# Side-chain edits in a minibinder against flavodoxin

The target was a flavodoxin from Megasphaera, a member of a family of small, flavin-carrying electron-transfer proteins. Its site combined loops rich in aromatic residues and glycine with a helix bearing both hydrophobic and acidic side chains.

Target sequence: MKETAIIYYSLANGNTYSIARRIQQQAGGRLIRIETVRPYTGSYDNIVAAGQEEVNRLYCPPLQPADIHWDDIGTVILGTPTWWYTMAPAMRTFLTEHDFHGKIVIPFVTNGGWPGHVMEDIASLIPGSLIRCPLTVTFDVAGKGTIEQSTPDLSEWLQQVRHIVAPESSEHPAAI

Starting 72-residue binder: DPIEEVAEGQGDDFYLYALVKAAKRRGFKSAEEVISLLRFFRKYPEELYEEVRKPGDPRLFVEAYLEWKRRQ

Computed backbone of the complex, before any changes:
Amino acid sequence: MKETAIIYYSLANGNTYSIARRIQQQAGGRLIRIETVRPYTGSYDNIVAAGQEEVNRLYCPPLQPADIHWDDIGTVILGTPTWWYTMAPAMRTFLTEHDFHGKIVIPFVTNGGWPGHVMEDIASLIPGSLIRCPLTVTFDVAGKGTIEQSTPDLSEWLQQVRHIVAPESSEHPAAI
Amino acid sequence: DPIEEVAEGQGDDFYLYALVKAAKRRGFKSAEEVISLLRFFRKYPEELYEEVRKPGDPRLFVEAYLEWKRRQ
Repeated sequence: MKETAIIYYSLANGNTYSIARRIQQQAGGRLIRIETVRPYTGSYDNIVAAGQEEVNRLYCPPLQPADIHWDDIGTVILGTPTWWYTMAPAMRTFLTEHDFHGKIVIPFVTNGGWPGHVMEDIASLIPGSLIRCPLTVTFDVAGKGTIEQSTPDLSEWLQQVRHIVAPESSEHPAAI
Repeated sequence: DPIEEVAEGQGDDFYLYALVKAAKRRGFKSAEEVISLLRFFRKYPEELYEEVRKPGDPRLFVEAYLEWKRRQ
């Protein structure tokens, strides 16, 4: 039986990381953080400008090696923040470097008000996949890491994810 | 600085971070004023979003917000 992985990018331990952790805790799956070979450094302004420049030219930064065992994974829960109305560049690299044909993909995107075209961009980079149950999580703009809303409702979404990941155990508590 | 705390609180939603910085440079003086701008960005009419959807120039959105506010 093929494995489920939660594969995400997050700048530091931000909002996307917090959602990825909640998914692992309540639905399961192996948590895999992707990282660029060269991390973003410098002032916050420098990091913001670098992100904009990379997004604008559709840059695919090299990723640090990870022991993913890609051929053993049948279900991928993909997580990215919204950088300048699209996915983070690290996620673009991951999507272009792996073959998603025949895999179930469950995307989740974090944002502060407008997720832009992230879901469309993800879909365009993974032909042959089965995209299920996309989630958009919008955080409060006061900056406290508080979820303002999610589409669909996060608790209902987690139940759907559990059904996909472990259908025989979907009635059980989220604790593993 | 309360405005810088709002900016950094956007995490890696970089457009909202850049909006806060543009508002500070434009002369916004309080976190409350900046949060109002960010909530307008979230709730403003569809046509206004399309005018300022381009990456990389949050200054245009700040000016659109100030124009909208003046007309209220």

All structures and outcomes described here were computational predictions, with no experimental test. Each variant was made from the working design, the best one so far, and compared with it.

## Q10Y

The Q10Y edit weakened the modelled interaction. Binder Gln10, in the first helix, had hydrogen-bonded to the backbone of target Val141. The tyrosine variant could not be placed reliably, so the cause remained unclear.

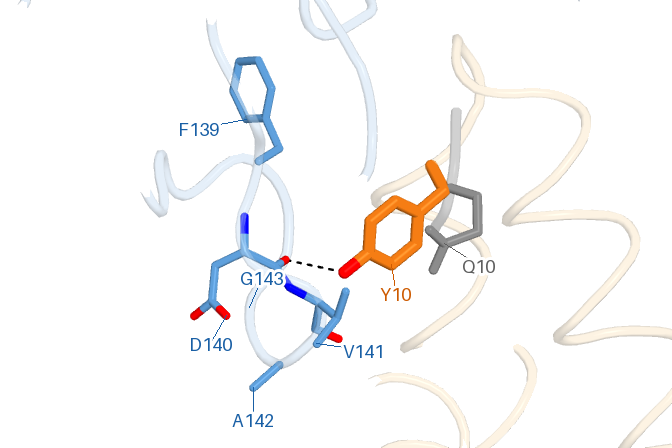
Q10Y, with the old side chain in gray, the new one in orange and target residues Phe139 to Gly143 in blue. Here and below, any dashes link polar atoms that lie close in one sampled model; some don't hold up in repeat predictions, and the text doesn't count them.

## Y17R

Predicted affinity decreased with Y17R. From the second helix, binder Tyr17 had rested against target Tyr44, Asp45 and Val48 and hydrogen-bonded to Asp45. Arginine can pair with aspartate, but no trustworthy arrangement emerged to show whether it did.

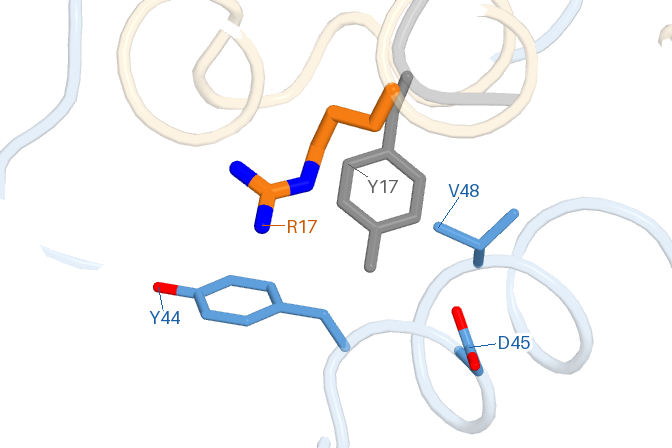
Y17R beside target Tyr44, Asp45 and Val48.

## Q10F

With Q10F, the modelled interface deteriorated. Phenylalanine has no polar side-chain group to reproduce the bond from binder Gln10 to target Val141. This may have mattered, although the variant's position on the target was uncertain.

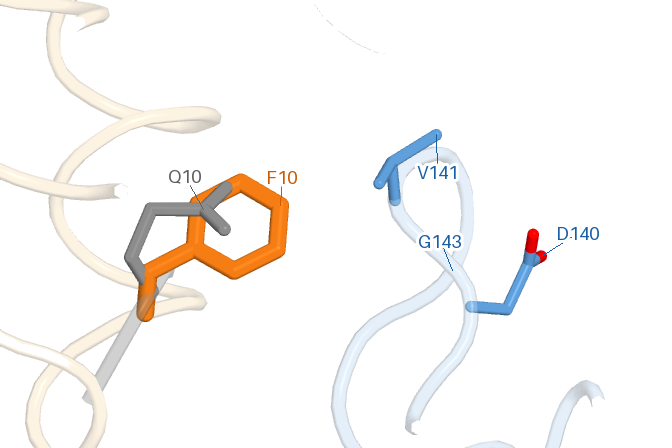
Q10F near target Asp140, Val141 and Gly143.

## L16M

L16M strengthened the modelled interaction and entered the working design. In the second helix, binder Leu16 had touched target Gly112, whereas methionine also reached Gly113. Glycines leave the backbone exposed, and a flexible, unbranched side chain may have followed that surface more closely.

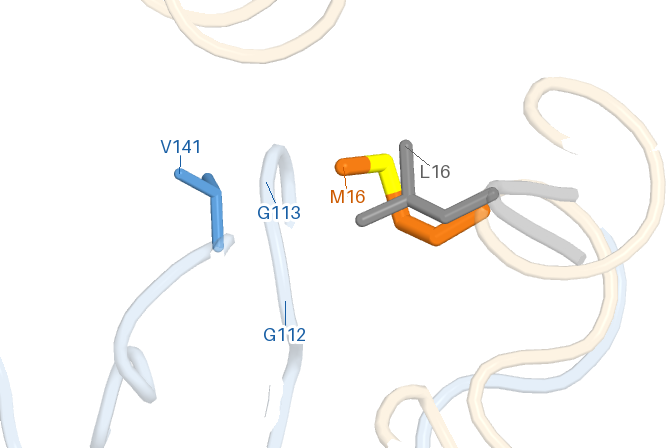
L16M with target Gly112, Gly113 and Val141.

## F14S

F14S caused a large decrease in predicted affinity. Binder Phe14, in the second helix, had nestled among target Leu11, Tyr44, Val48, Gly51, Trp83 and Trp84. The variant gave no dependable structure of the complex, but a small, polar serine would probably leave this hydrophobic pocket unfilled.

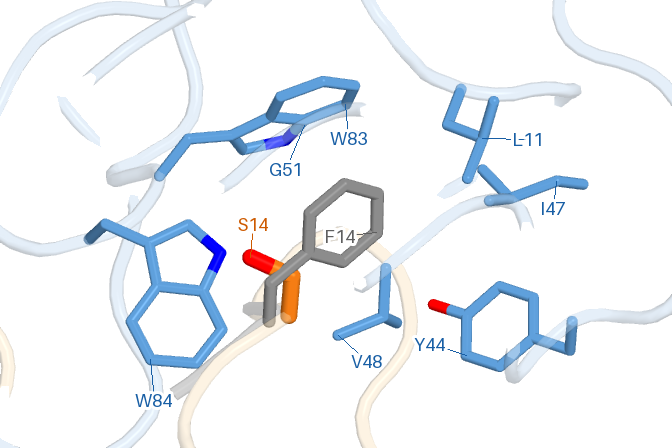
F14S amid target Leu11, Tyr44, Val48, Trp83 and Trp84.

## D12L

The modelled interface deteriorated after D12L. Binder Asp12, in the loop between the first two helices, had lain against target Leu11, Pro81 and Trp83, hydrogen-bonding to Trp83 and the Leu11 backbone. Leucine instead made only a bond from its own backbone to target Tyr44.

Binder Gln10 and Gly11 also lost their hydrogen bonds. New contacts from binder Arg53 to target His117 and binder Lys54 to target Tyr85 apparently did not compensate for the disrupted polar network.

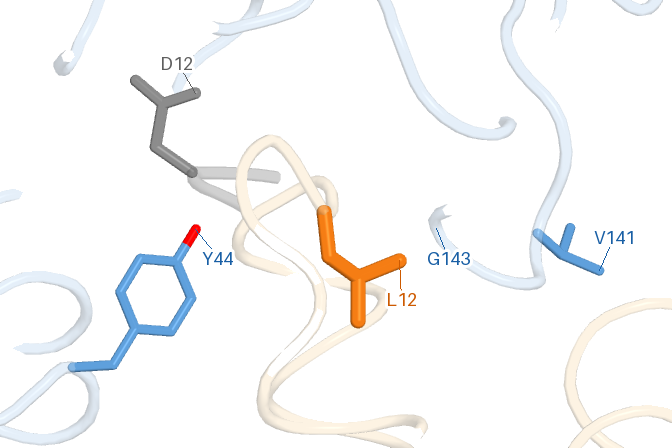
D12L, with the old binder overlaid on the new pose, near target Tyr44, Val141 and Gly143.

## F14W

With F14W, the modelled interaction became much weaker. Tryptophan kept several of the phenylalanine's pocket contacts, reached target Ile47 and traded packing against Tyr44 for a hydrogen bond, but lost target Leu11. Binder Tyr15, Ala18 and Phe41 separated from target Tyr85, Trp84 and Gly113, respectively. The larger ring may have kept the surrounding surfaces from settling together.

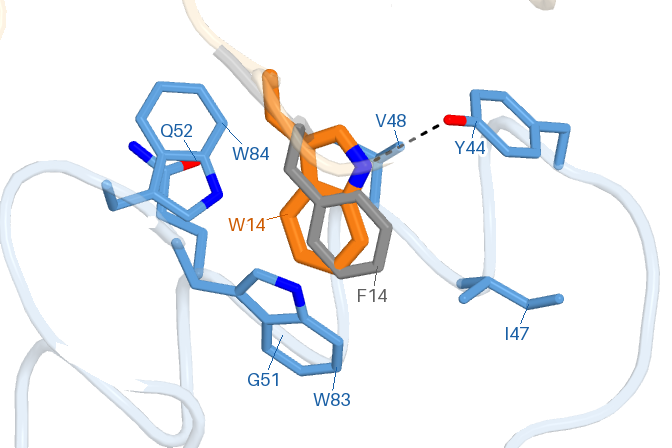
F14W among target Tyr44, Ile47, Val48, Trp83 and Trp84.

## Q10Y in the L16M background

Predicted affinity fell sharply when Q10Y was made alongside the retained L16M. Like glutamine, tyrosine bonded to the backbone of target Val141, and it added packing against Val141 and Gly112. However, binder Asp12 lost packing and a hydrogen bond with target Trp83, suggesting that the ring was accommodated at the neighbouring loop's expense.

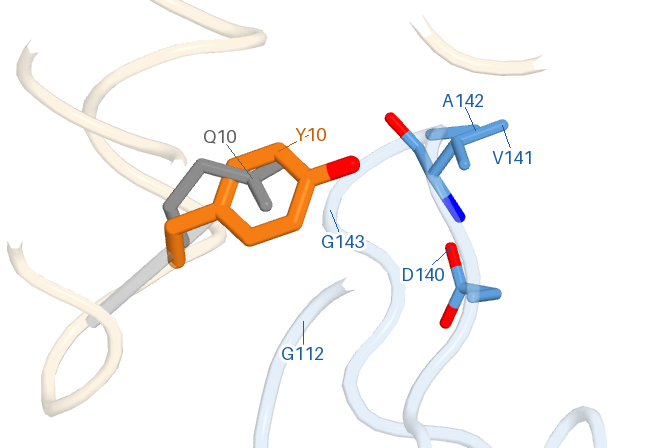
Q10Y beside target Gly112 and Asp140 to Gly143.

## A18L

A18L made the modelled interface worse. Binder Ala18, in the second helix, had touched target Trp84. Leucine instead met target Tyr44, Ile47 and Val48, and its backbone bonded to Tyr44. The binder shifted, and its Gly11 and Asp12 lost bonds to target Tyr44 and Trp83, respectively. The original arrangement probably had little room for a larger residue.

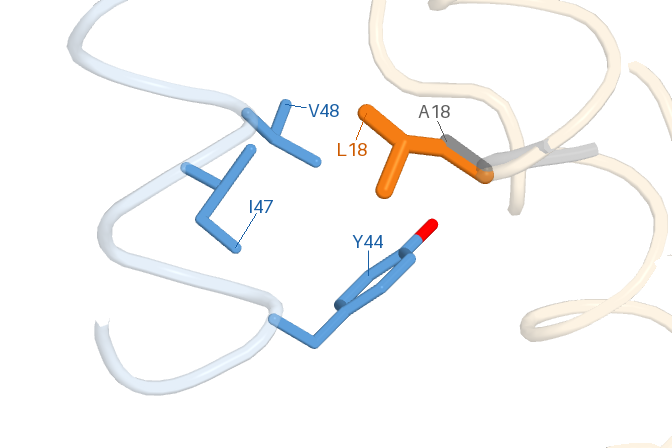
A18L, with the old binder superimposed on the new pose, beside target Tyr44, Ile47 and Val48.

## Y17N

The modelled interaction weakened with Y17N. Asparagine still touched target Tyr44 but lacked the tyrosine's contact with Val48 and hydrogen bond to Asp45. Together with Y17R, this suggested that the target helix suited a ring with a polar tip better than polarity alone.

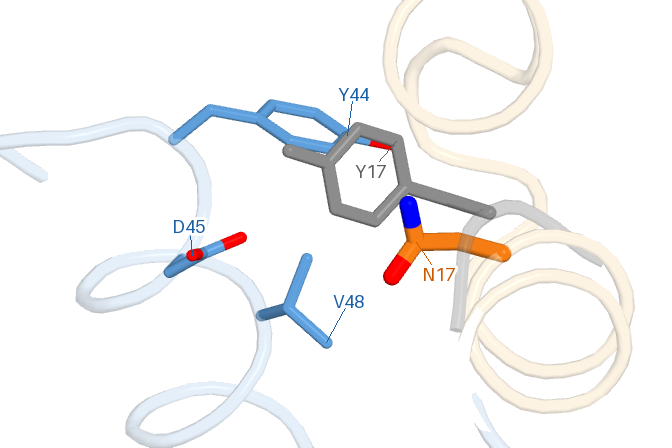
Y17N facing target Tyr44, Asp45 and Val48.

## Y15M

Y15M lowered predicted affinity. Binder Tyr15, in the second helix, had spanned target Trp84 and Tyr85, while methionine retained only Trp84. A broad, flat ring probably covered these adjacent aromatics better than a narrow chain.

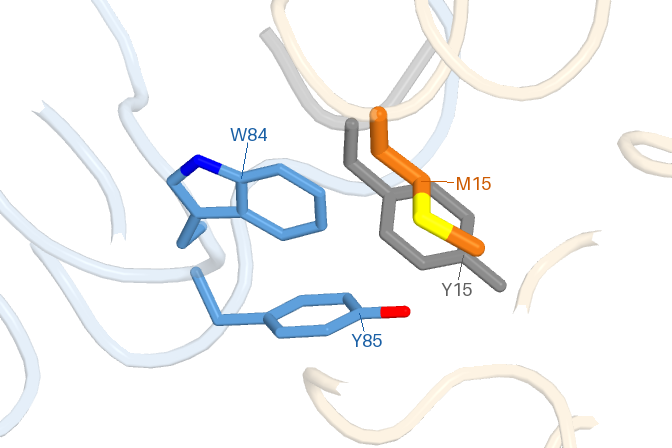
Y15M next to target Trp84 and Tyr85.

## G11R

The modelled interface improved with G11R, which joined L16M in the working design. Arginine preserved the loop glycine's backbone hydrogen bond to target Tyr44 and added packing against that residue, as its long side chain often does with aromatics.

Meanwhile, binder Asp12 exchanged contacts with target Leu11 and Pro81 for hydrogen bonds to target Asn15 and Thr82. Either the new packing or this rearrangement could have contributed.

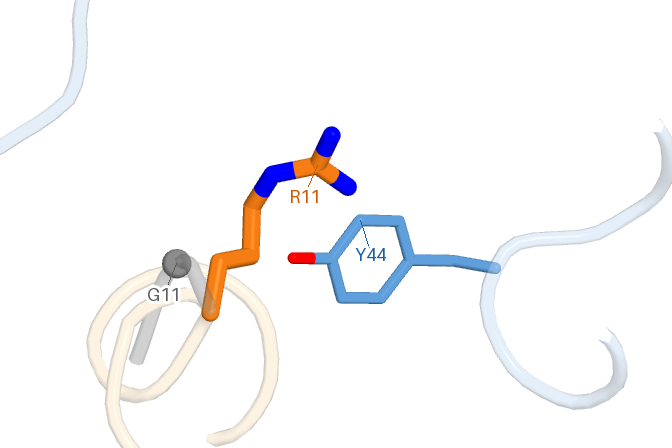
G11R alongside target Tyr44.

## F14P

F14P reduced predicted affinity. Of the pocket contacts made by binder Phe14, proline kept only target Val48 and Trp83, and the backbone bond to target Thr82 disappeared. Proline's small ring and lack of an amide hydrogen could explain these losses. Binder Asp12 also let go of target Asn15 and Thr82 in favor of Ser10 and Leu11.

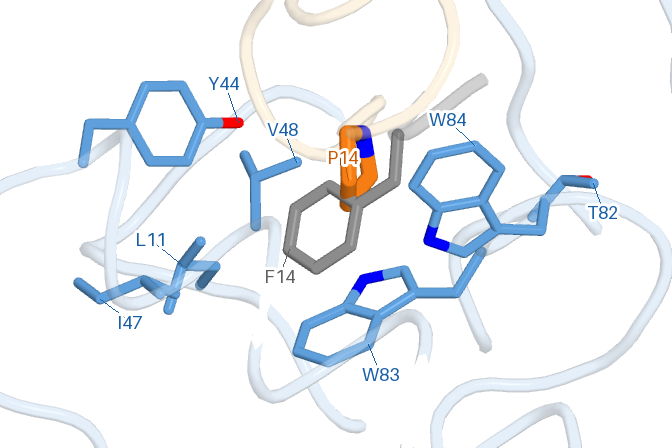
F14P with target Tyr44, Val48, Thr82, Trp83 and Trp84.

## R53I

Predicted affinity increased with R53I, and the edit was carried forward. Binder Arg53, in the third helix, had made no consistent contact with the target. Isoleucine settled against target Tyr85 and bonded to it through its own backbone, while binder Phe41 gained contact with target Gly113. A compact hydrophobic group plausibly suited this aromatic surface better than a mobile, charged one.

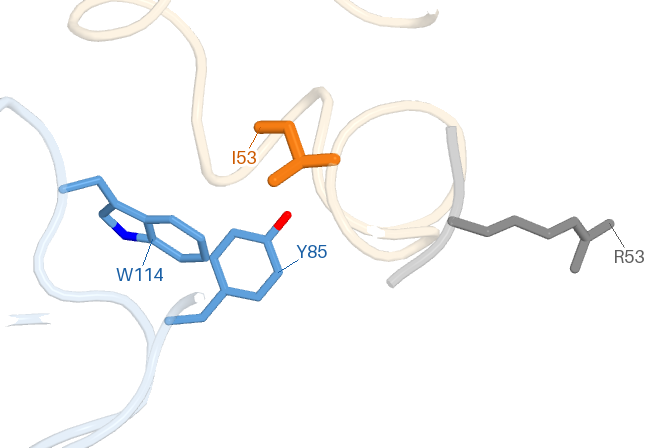
R53I, with the old binder overlaid on the new pose, near target Tyr85 and Trp114.

## Y49S

After Y49S, the modelled interaction was weaker. Binder Tyr49, in the third helix, had bridged target Tyr85, Trp114 and His117. Serine found no lasting partner, probably because it was too short to reach these rings.

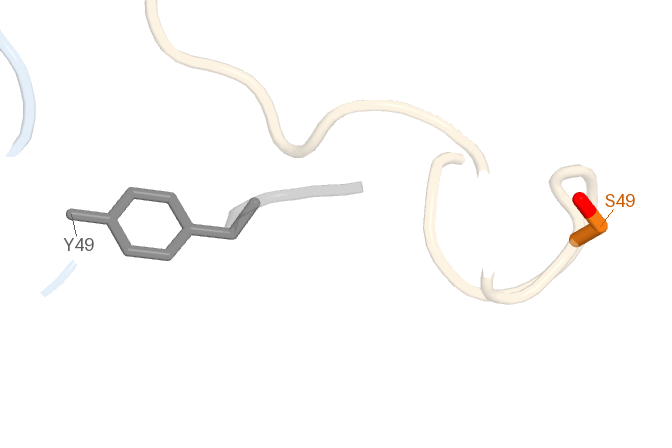
Y49S, with the old binder superimposed on the new pose and no target residue near enough to draw.

## I53A

The modelled interface deteriorated with I53A. Alanine still touched target Tyr85 but lost the backbone hydrogen bond. Binder Pro45 parted from target Trp114, although binder Met16 regained target Gly113. Isoleucine's bulk may have helped position the helix, since a side chain can influence bonds made by the backbone.

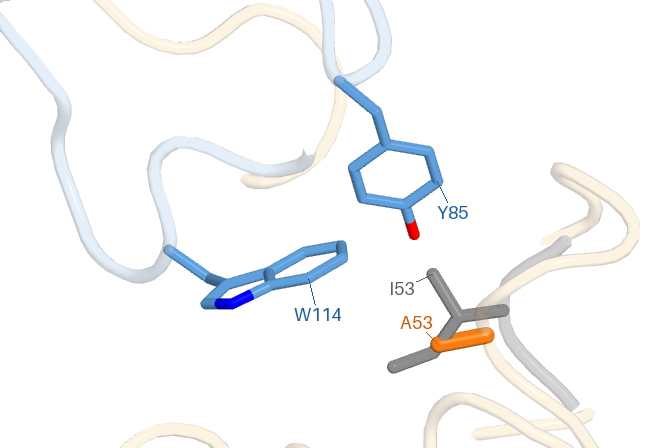
I53A near target Tyr85 and Trp114.

## F14P in the R53I background

Repeated on the working design that included R53I, F14P greatly weakened the modelled interaction. Proline touched target Val48, Trp83 and Trp84 but gave up Leu11, Tyr44, Ile47, Gly51 and the Thr82 bond. Binder Asp13 also lost packing against target Asn111 and Gly112, and binder Tyr17 lost its bond to target Asp45. This wider disruption may have added to the penalty.

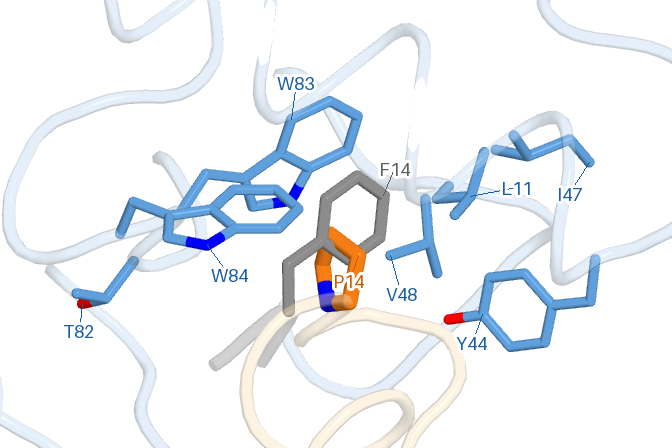
F14P among target Leu11, Tyr44, Val48, Thr82, Trp83 and Trp84.

## G11R+L16M+R53I

The best design overall carried G11R+L16M+R53I. Its modelled interface was far better than that of the starting binder and was predicted with confidence.

Final sequence: DPIEEVAEGQRDDFYMYALVKAAKRRGFKSAEEVISLLRFFRKYPEELYEEVIKPGDPRLFVEAYLEWKRRQ

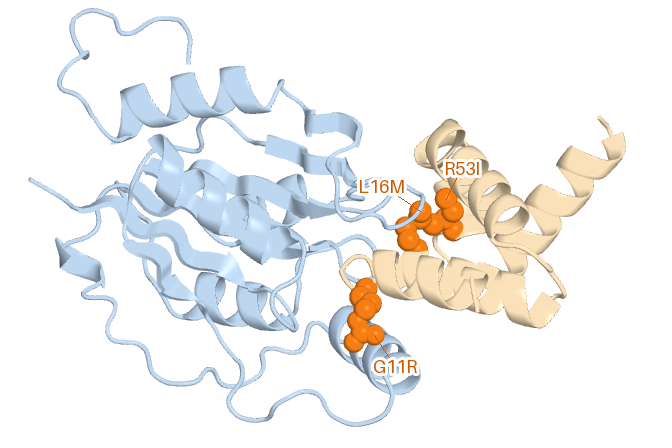
The whole final complex, with the target in pale blue, the binder in pale orange and the G11R+L16M+R53I side chains as orange spheres.

## What this target wants from a binder

The predictions favored phenylalanine at binder position 14, filling the pocket between the target helix and target Trp83 and Trp84. Around it they favored tyrosines at binder positions 15 and 49 against the target's aromatic loops, and at 17 for packing and a hydrogen bond to target Asp45.

Elsewhere on the binder, they preferred glutamine at 10 and aspartate at 12 for hydrogen bonding, arginine at 11 against target Tyr44, flexible methionine at 16 against target Gly112, small alanine at 18, and isoleucine at 53 against target Tyr85. Binder Lys21 and Arg42 formed salt bridges with target Asp45 and Glu148, respectively, although no variant tested their importance.

The predictions disfavored serine, proline or tryptophan at binder position 14, aromatics at 10, leucine at 12 or 18, alanine at 53, and the non-aromatic replacements tried for the interface tyrosines.